The target is UPF0311 protein RHODOSMS8_03775, from Alphaproteobacteria.

Target sequence: MSTLETEFLFEIDAELREPNLMIGAVPEGSRMIAHVEGGTFKGPRIKGTMPASGGDWVLARADGSIKIDVRAALTTDDGHNIYTYYGGRIVMTPEQMGALGDRAAAEALDPSTYYFRTNPLFEAAMDGPYAWLNHVVAVGIGRLTAKGVAYKVYALK

Starting binder sequence: KKKKEKKKEKKAKKEIKKDFQKQVKKIKKIAKENKGDPEMQRLLKRALYQLAWNYIYQINTVEQEAERRRRRQ

Folding the sequences together gives this model.
């Protein structure tokens, strides 16, 4: 049995605007936009904050699953800006999904009882100290928080 | 005045949550009564997801209205 090798990159705690921007029922499903208002990230090789730039163009699909579609930015403590973008999936029971209407209730959910996975990619300036991110394919393991979402992010080796 | 508006918002959200929980219980009861019907189970599960999203939408509507009132002062 083969295993996937990973290196821990950082954990991120993202703050999302309240209230979310609800589009409603569209041909593809139910659309909501969750804007980033701030946040922090910290890891062994990189750390900093999230500028209030970007968001998740969330789609609840016909089978109850949630499609993640994020474009966002990271600003390192030493002043470098990084673009990140990713898709993903959230799969929950209908009862758990209802907790998305109450972020305190969402945070109280046990993350091991729902599926929240993303595939981050990065763009960093080629002449800067984080250019190695341009060559990383990552996975994120997410959880719902009272301020929005948090991820543990791992590079695929 | 500000306190009264916050209390009103909290009350509205509480009533919406109560109705959501009541409707979830009703659908789950029907599902339990029809365990031998796979088509019914599928339809009821879809109904539960639709109910959950409608609840989120209702909460968001209350929150959007409260935000608009705060901006107007």
């Amino acid at each position: 049995m083969s295993t996937l090798e990973t290196e821990f990159l950082f954990e991120i705690d993202a703050e999302l605007r309240e209230p979310n921007l609800m589009i409603g029922a569209v041909p593809e499903g139910s659309r909501m936009i969750a804007h980033v208002e701030g946040g922090t990230f910290k890891g062994p090789r990189i750390k900093g904050t999230m500028p209030a730039s970007g968001g998740d163009w969330v789609l609840a699909r016909a089978d109850g699953s949630i499609k993640i579609d994020v474009r966002a930015a990271l600003t390192t403590d030493d002043g470098h800006n990084i673009y990140t973008y990713y898709g993903g999936r959230i799969v929950m029971t209908p009862e758990q999904m209802g907790a998305l209407g109450d972020r305190a209730a969402a945070e109280a959910l046990d993350p091991s009882t729902y599926y929240f996975r993303t595939n981050p990619l990065f763009e960093a300036a080629m002449d800067g100290p984080y250019a190695w991110l341009n060559h990383v394919v990552a996975v994120g393991i997410g959880r719902l928080t009272a301020k929005g979402v948090a991820y543990k992010v791992y590079a695929l080796k | 005045k500000k306190k009264k508006e916050k209390k009103k918002e909290k009350k509205a959200k509480k009533e919406i949550k109560k109705d959501f929980q009541k409707q979830v219980k009703k659908i789950k009861k029907i599902a339990k009564e029809n365990k031998g019907d796979p088509e019914m189970q599928r339809l009821l599960k879809r109904a539960l997801y639709q109910l959950a999203w409608n609840y989120i939408y209702q909460i968001n509507t209350v929150e959007q209205e409260a935000e608009r009132r705060r901006r107007r002062q």

Every structure and binding outcome here comes from computation rather than experimental measurement.

## Design 1

Problem: The starting binder is the first template, the running best against which each edit is judged. Its Lys28, in helix 1, lies against target Glu95 and forms a salt bridge with it. Does Lys28 to Arg weaken or strengthen the predicted grip?

Solution: Neither, so the template stays. Arg28 keeps the salt bridge, though not the close packing, suggesting that either positive side chain serves.

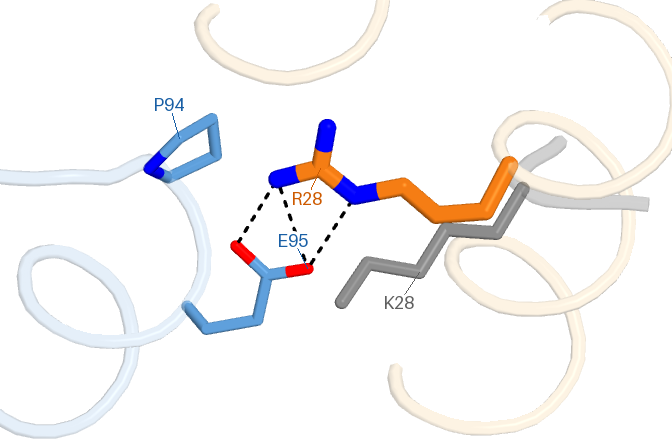
Lys28 to Arg near target Pro94 and Glu95, with the old side chain gray, the new one orange and target residues blue. Here and below, any dashes link polar atoms that lie close in one sampled model; the text follows the consensus of the predictions, so the two can differ.

## Design 2

Problem: Binder Tyr55, in helix 2, rests on target Gly98. Is Tyr55 to Thr predicted to disrupt association?

Solution: No, association is essentially unaffected, and the edit is dropped. Thr55 only grazes Gly98, and binder Lys28 loses its packing against target Glu95. Binder Phe20 now reaches Glu95 and binder Ile56 reaches target Gly101, which may compensate.

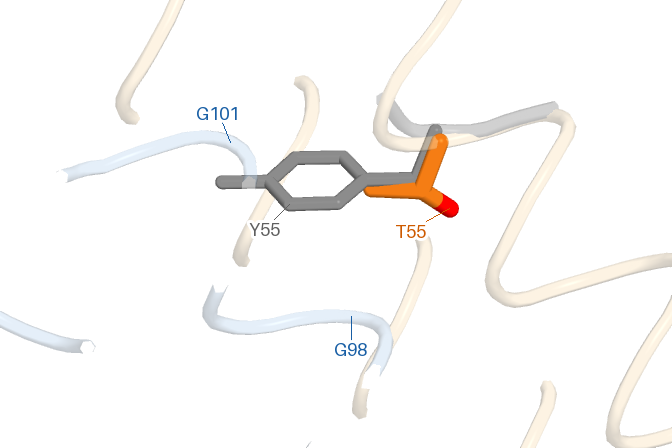
Tyr55 to Thr near target Gly98 and Gly101.

## Design 3

Problem: Binder Asn60, in helix 2, hydrogen-bonds to the backbone of target Asn20 and touches target Met22. For Asn60 to Tyr, indicate the direction of any change in predicted binding.

Solution: Downward: binding deteriorates, and Asn60 stays. Tyr60 contacts target Pro19, Asn20, Met22 and Met32, and hydrogen-bonds to Asn20 and the backbone of Leu100. These broader contacts do not explain the decline, though losing the short amide's bond to the Asn20 backbone may matter.

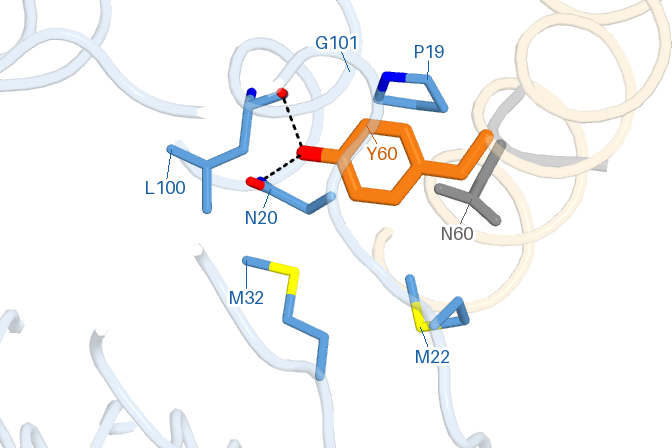
Asn60 to Tyr amid target Pro19, Asn20, Met22, Met32, Leu100 and Gly101.

## Design 4

Problem: Binder Phe20, in helix 1, lies on Gly98 in a target helix. Does Phe20 to Tyr weaken or strengthen the modelled grip?

Solution: It strengthens it, and this design becomes the template. Tyr20 still covers Gly98, where the absence of a side chain leaves room for a flat ring. Binder Tyr49 gains contact with target Asp63, and binder Tyr55 with target Gly101. The added hydroxyl shows no hydrogen bond to the target, so the benefit may come from a subtle change in seating.

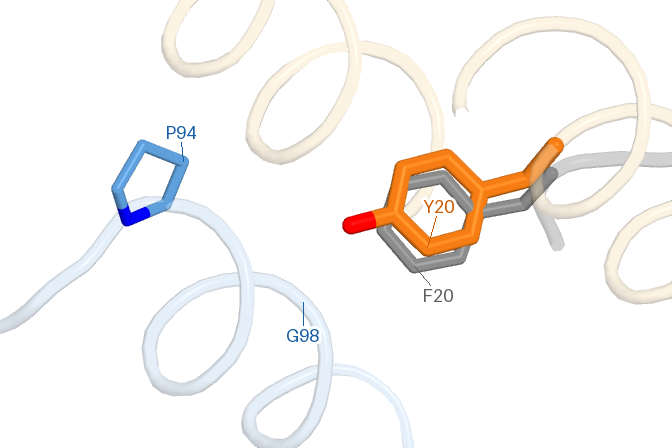
Phe20 to Tyr near target Pro94 and Gly98.

## Design 5

Problem: Binder Tyr49, in helix 2, contacts target Asp63, Gly64, Thr93, Pro94 and Met97, and hydrogen-bonds to the backbone of Met92. Is Tyr49 to Glu expected to disrupt association?

Solution: Yes, association is disrupted, so Tyr49 stays. Glu49 retains only Pro94 and Met97. Binder Trp53 also loses its hydrogen bond to target Ser30, although binder Ile56 picks up target Met22. A carboxylate probably cannot replace a ring that fills this site and donates a hydrogen bond, especially with acidic Asp63 nearby.

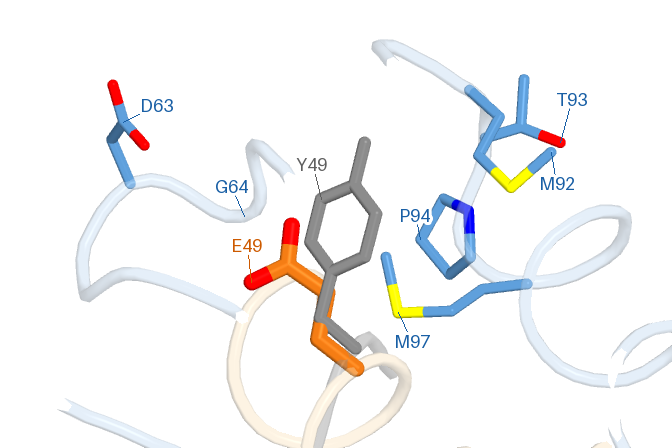
Tyr49 to Glu amid target Asp63, Gly64, Met92, Thr93, Pro94 and Met97.

## Design 6

Problem: Binder Lys8, in helix 1, makes no lasting contact with the target. Which way, if any, does Lys8 to Glu move predicted binding?

Solution: There is no real change, and the template stays. Glu8 is also clear of the target, which probably explains why reversing the charge is tolerated. Binder Tyr49 loses target Asp63 at no evident cost.

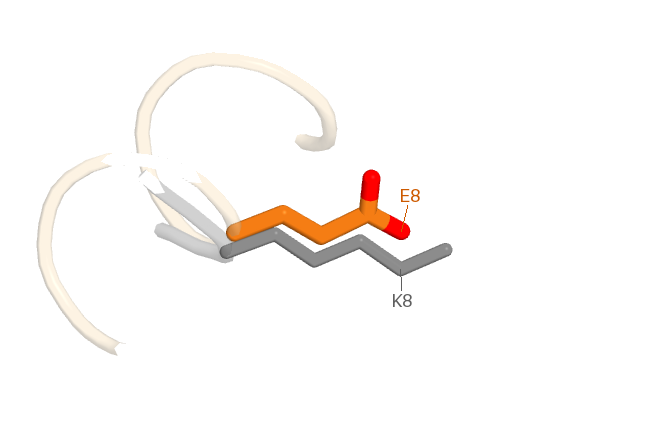
Lys8 to Glu, with no target residue close enough to draw.

## Design 7

Problem: Binder Glu67, in helix 2, only brushes target Glu18 and Pro19. Does Glu67 to Ile loosen or tighten the predicted grip?

Solution: Neither, and the edit is set aside. Ile67 settles against Pro19, but this small nonpolar contact at the rim seems to add little.

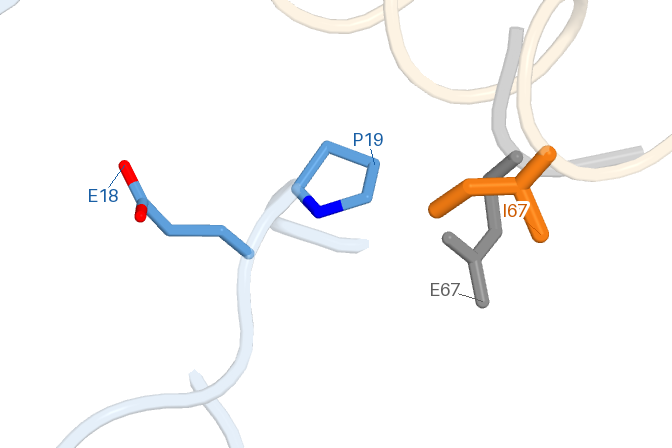
Glu67 to Ile near target Glu18 and Pro19.

## Design 8

Problem: Binder Glu63, in helix 2, leans on Pro19 in a target loop. Does Glu63 to Trp disrupt the modelled association?

Solution: No, it is about the same, and the template stays. Trp63 finds no stable contact, and binder Tyr49 loses target Asp63, while binder Thr61 gains target Met22. Removing a negative charge near target Glu18 may offset the lost Pro19 contact.

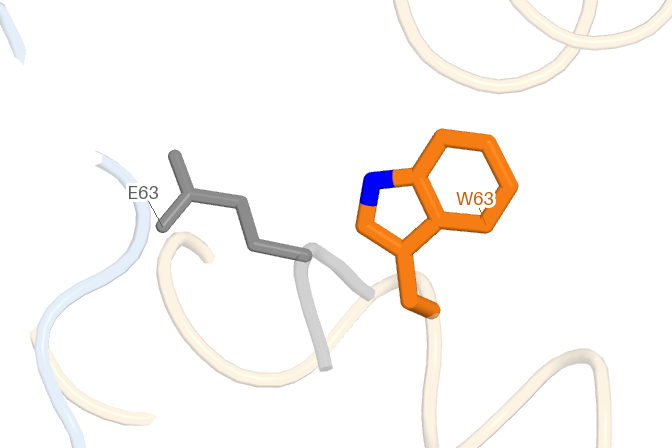
Glu63 to Trp, with the old binder laid onto the new pose and no target residue close enough to draw.

## Design 9

Problem: Binder Tyr20, in helix 1, covers target Gly98. For Tyr20 to Lys, indicate the direction of any change in computed binding.

Solution: Downward, so Tyr20 is retained. Lys20 hardly reaches Gly98, and binder Tyr49 loses target Asp63. Both Phe and Tyr lie against this glycine, so a flexible, charged chain likely lacks the broad face the spot needs.

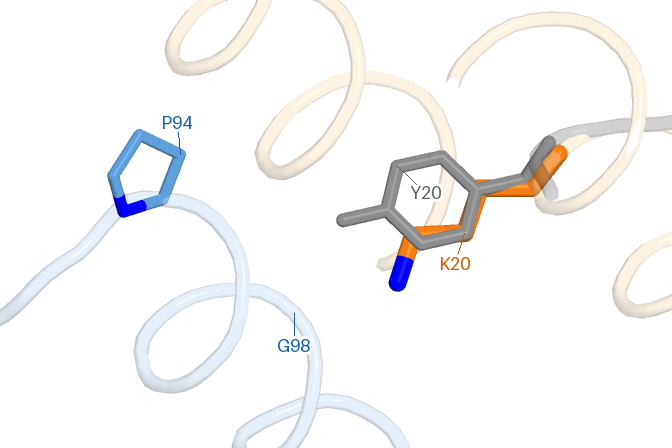
Tyr20 to Lys near target Pro94 and Gly98.

## Design 10

Problem: Binder Glu63, in helix 2, rests against target Pro19. Does Glu63 to Met weaken or strengthen the predicted grip?

Solution: It strengthens it, and this design, which also carries Tyr20, becomes the template. Met63 contacts both Glu18 and Pro19 of the target. Binder Trp53 gains target Arg31, and binder Glu67 forms a salt bridge with target Arg17. An uncharged side chain plausibly suits the proline and its acidic neighbor, provided it can lie against them, which bulky Trp does not.

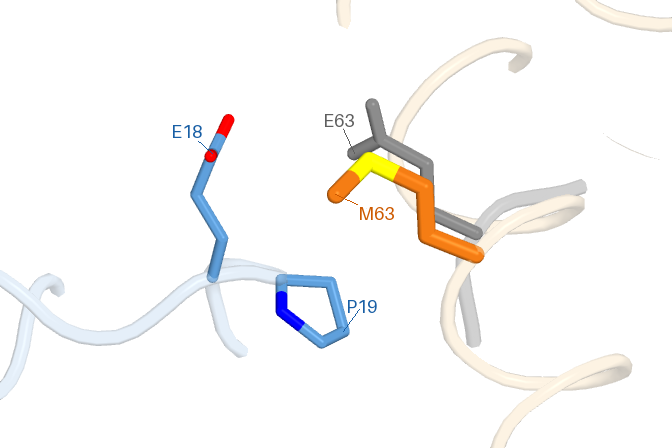
Glu63 to Met near target Glu18 and Pro19.

## Design 11

Problem: Binder Ile56, in helix 2, nestles against target Met97 and Leu100. Is Ile56 to Ala predicted to disrupt association?

Solution: Yes, and Ile56 stays. Ala56 only skims target Met22, Leu100 and Gly101. The salt bridge from binder Lys17 to target Asp102 disappears, as does the hydrogen bond from binder Trp53 to target Ser30. A methyl group probably leaves this hydrophobic patch underfilled, unsettling contacts farther away.

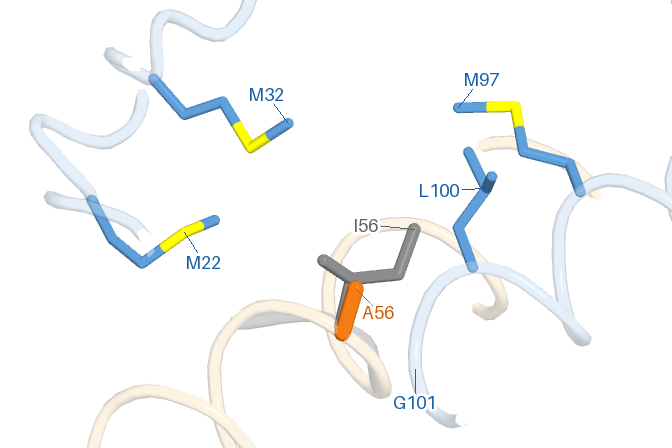
Ile56 to Ala amid target Met22, Met32, Met97, Leu100 and Gly101.

## Design 12

Problem: In the current template, binder Gln64, in helix 2, just grazes target Pro19. In which direction, if any, does Gln64 to Ala shift predicted binding?

Solution: In neither, and the template stays. Ala64 grazes Pro19 too, so the longer side chain appears to contribute little.

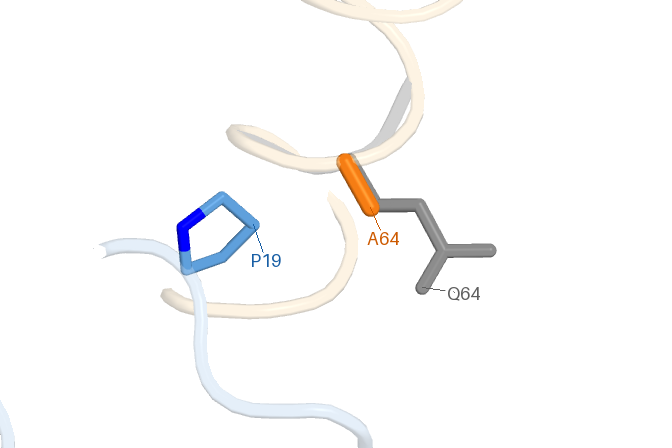
Gln64 to Ala near target Pro19.

## Design 13

Problem: Binder Lys14, in helix 1, has no persistent partner on the target. Does Lys14 to Arg weaken or strengthen the expected grip?

Solution: Neither, so Lys14 remains. Arg14 keeps the same charge and likewise finds no partner.

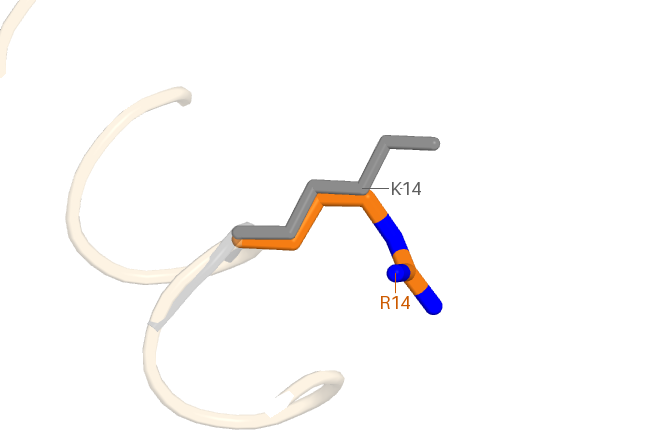
Lys14 to Arg, with no target residue close enough to draw.

## Design 14

Problem: Binder Glu67, in helix 2, now forms a salt bridge with target Arg17. Does Glu67 to Asn disrupt the computed association?

Solution: No, association is about the same, and the template stays. Asn67 gives up the bridge and only brushes target Glu18 and Pro19, while binder Trp53 loses target Arg31. Both lost contacts arrived with Met63, which suggests that neither is the main source of its benefit.

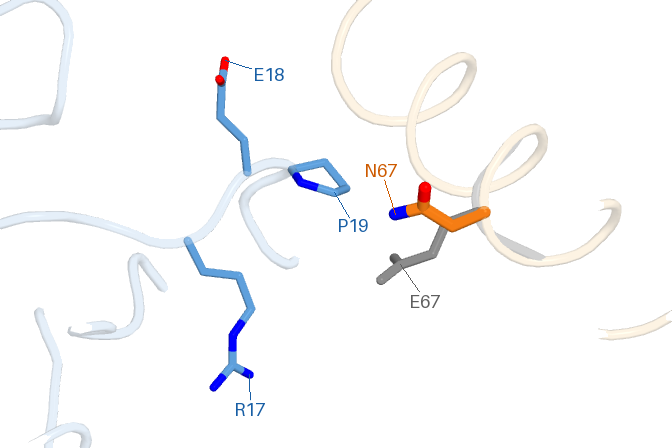
Glu67 to Asn near target Arg17, Glu18 and Pro19.

## Design 15

Problem: Binder Asn54, in helix 2, does not consistently touch the target. For Asn54 to Asp, indicate the direction of any change in modelled binding.

Solution: There is no clear shift, and the edit is dropped. Asp54 also stays off the target, so its charge presumably matters little despite lying next to binder Trp53 in sequence.

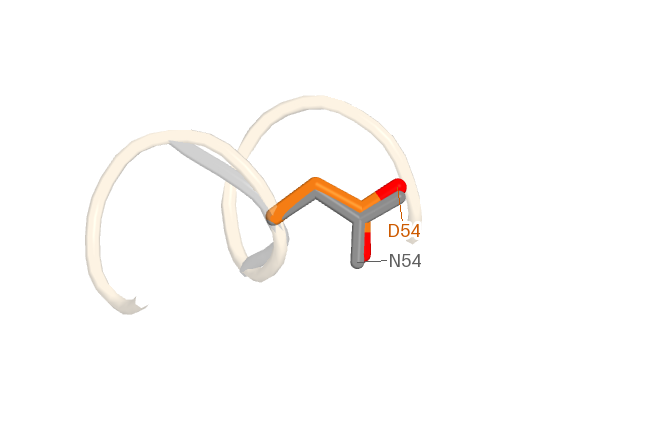
Asn54 to Asp, with no target residue close enough to draw.

## Design 16

Problem: Binder Tyr57, in helix 2, lies across Met22 and Gly24 on a target strand. Does Tyr57 to Arg weaken or strengthen the predicted grip?

Solution: Neither, and Tyr57 stays. Arg57 keeps Met22 but not Gly24, and binder Trp53 loses target Arg31. The nonpolar stem of arginine may stand in for the ring against the methionine.

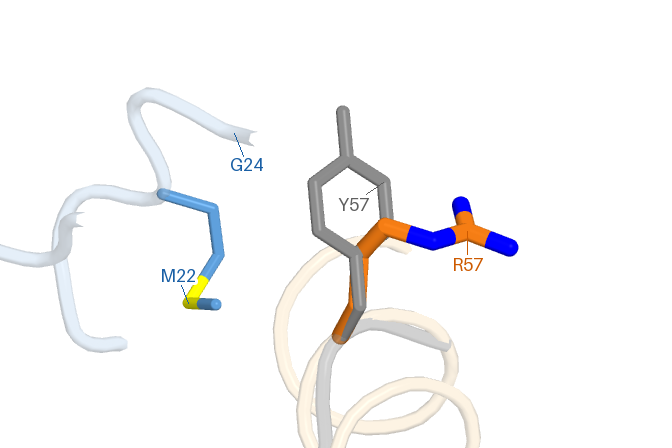
Tyr57 to Arg near target Met22 and Gly24.

## Design 17

Problem: Binder Met63, in helix 2, contacts target Glu18 and Pro19. Is Met63 to Ile expected to disrupt association?

Solution: No, association is essentially unaffected, and the template keeps Met63. Ile63 touches the same residues, suggesting that a medium-sized nonpolar side chain matters here more than methionine itself.

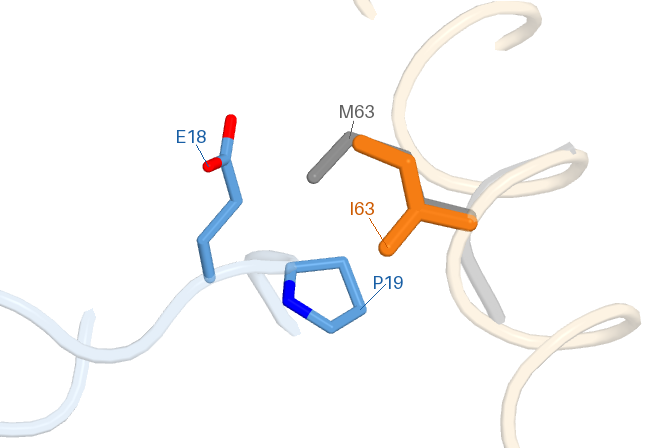
Met63 to Ile near target Glu18 and Pro19.

## The final binder

The best overall is design 10, which carries Phe20 to Tyr and Glu63 to Met. Its predicted binding is far better than that of the starting binder, and its interface is modelled with confidence.

Final binder sequence: KKKKEKKKEKKAKKEIKKDYQKQVKKIKKIAKENKGDPEMQRLLKRALYQLAWNYIYQINTVMQEAERRRRRQ

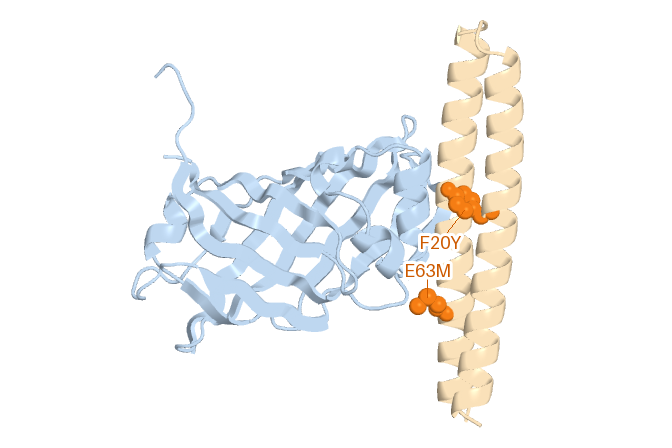
The whole final complex, with the target pale blue, the binder pale orange and the side chains that differ from the start as orange spheres.

## What the target wants

The predictions favor a largely nonpolar core on binder helix 2. Position 49 suits Tyr, with its ring against target Pro94 and Met97 and a hydrogen bond to the Met92 backbone. Position 56 suits a substantial hydrophobic side chain such as Ile against target Met97 and Leu100. Binder Trp53 spans target Met22, Met32, Ala60 and Met97 and hydrogen-bonds to Ser30. It looks central, although no edit tests it.

Around that core, the predictions favor an aromatic ring at binder position 20 over target Gly98, with Tyr ahead of Phe. They also favor the small, polar Asn at binder position 60 beside the target Asn20 backbone, and Met or Ile at binder position 63 against target Glu18 and Pro19.

The edits to avoid, on these predictions, are Glu at binder position 49, Ala at 56, Tyr at 60 and Lys at 20. Binder positions 8, 14, 28, 54, 55, 57, 64 and 67 tolerate the substitutions tried without gaining from them, so an extra contact or salt bridge at the rim need not mean stronger predicted binding.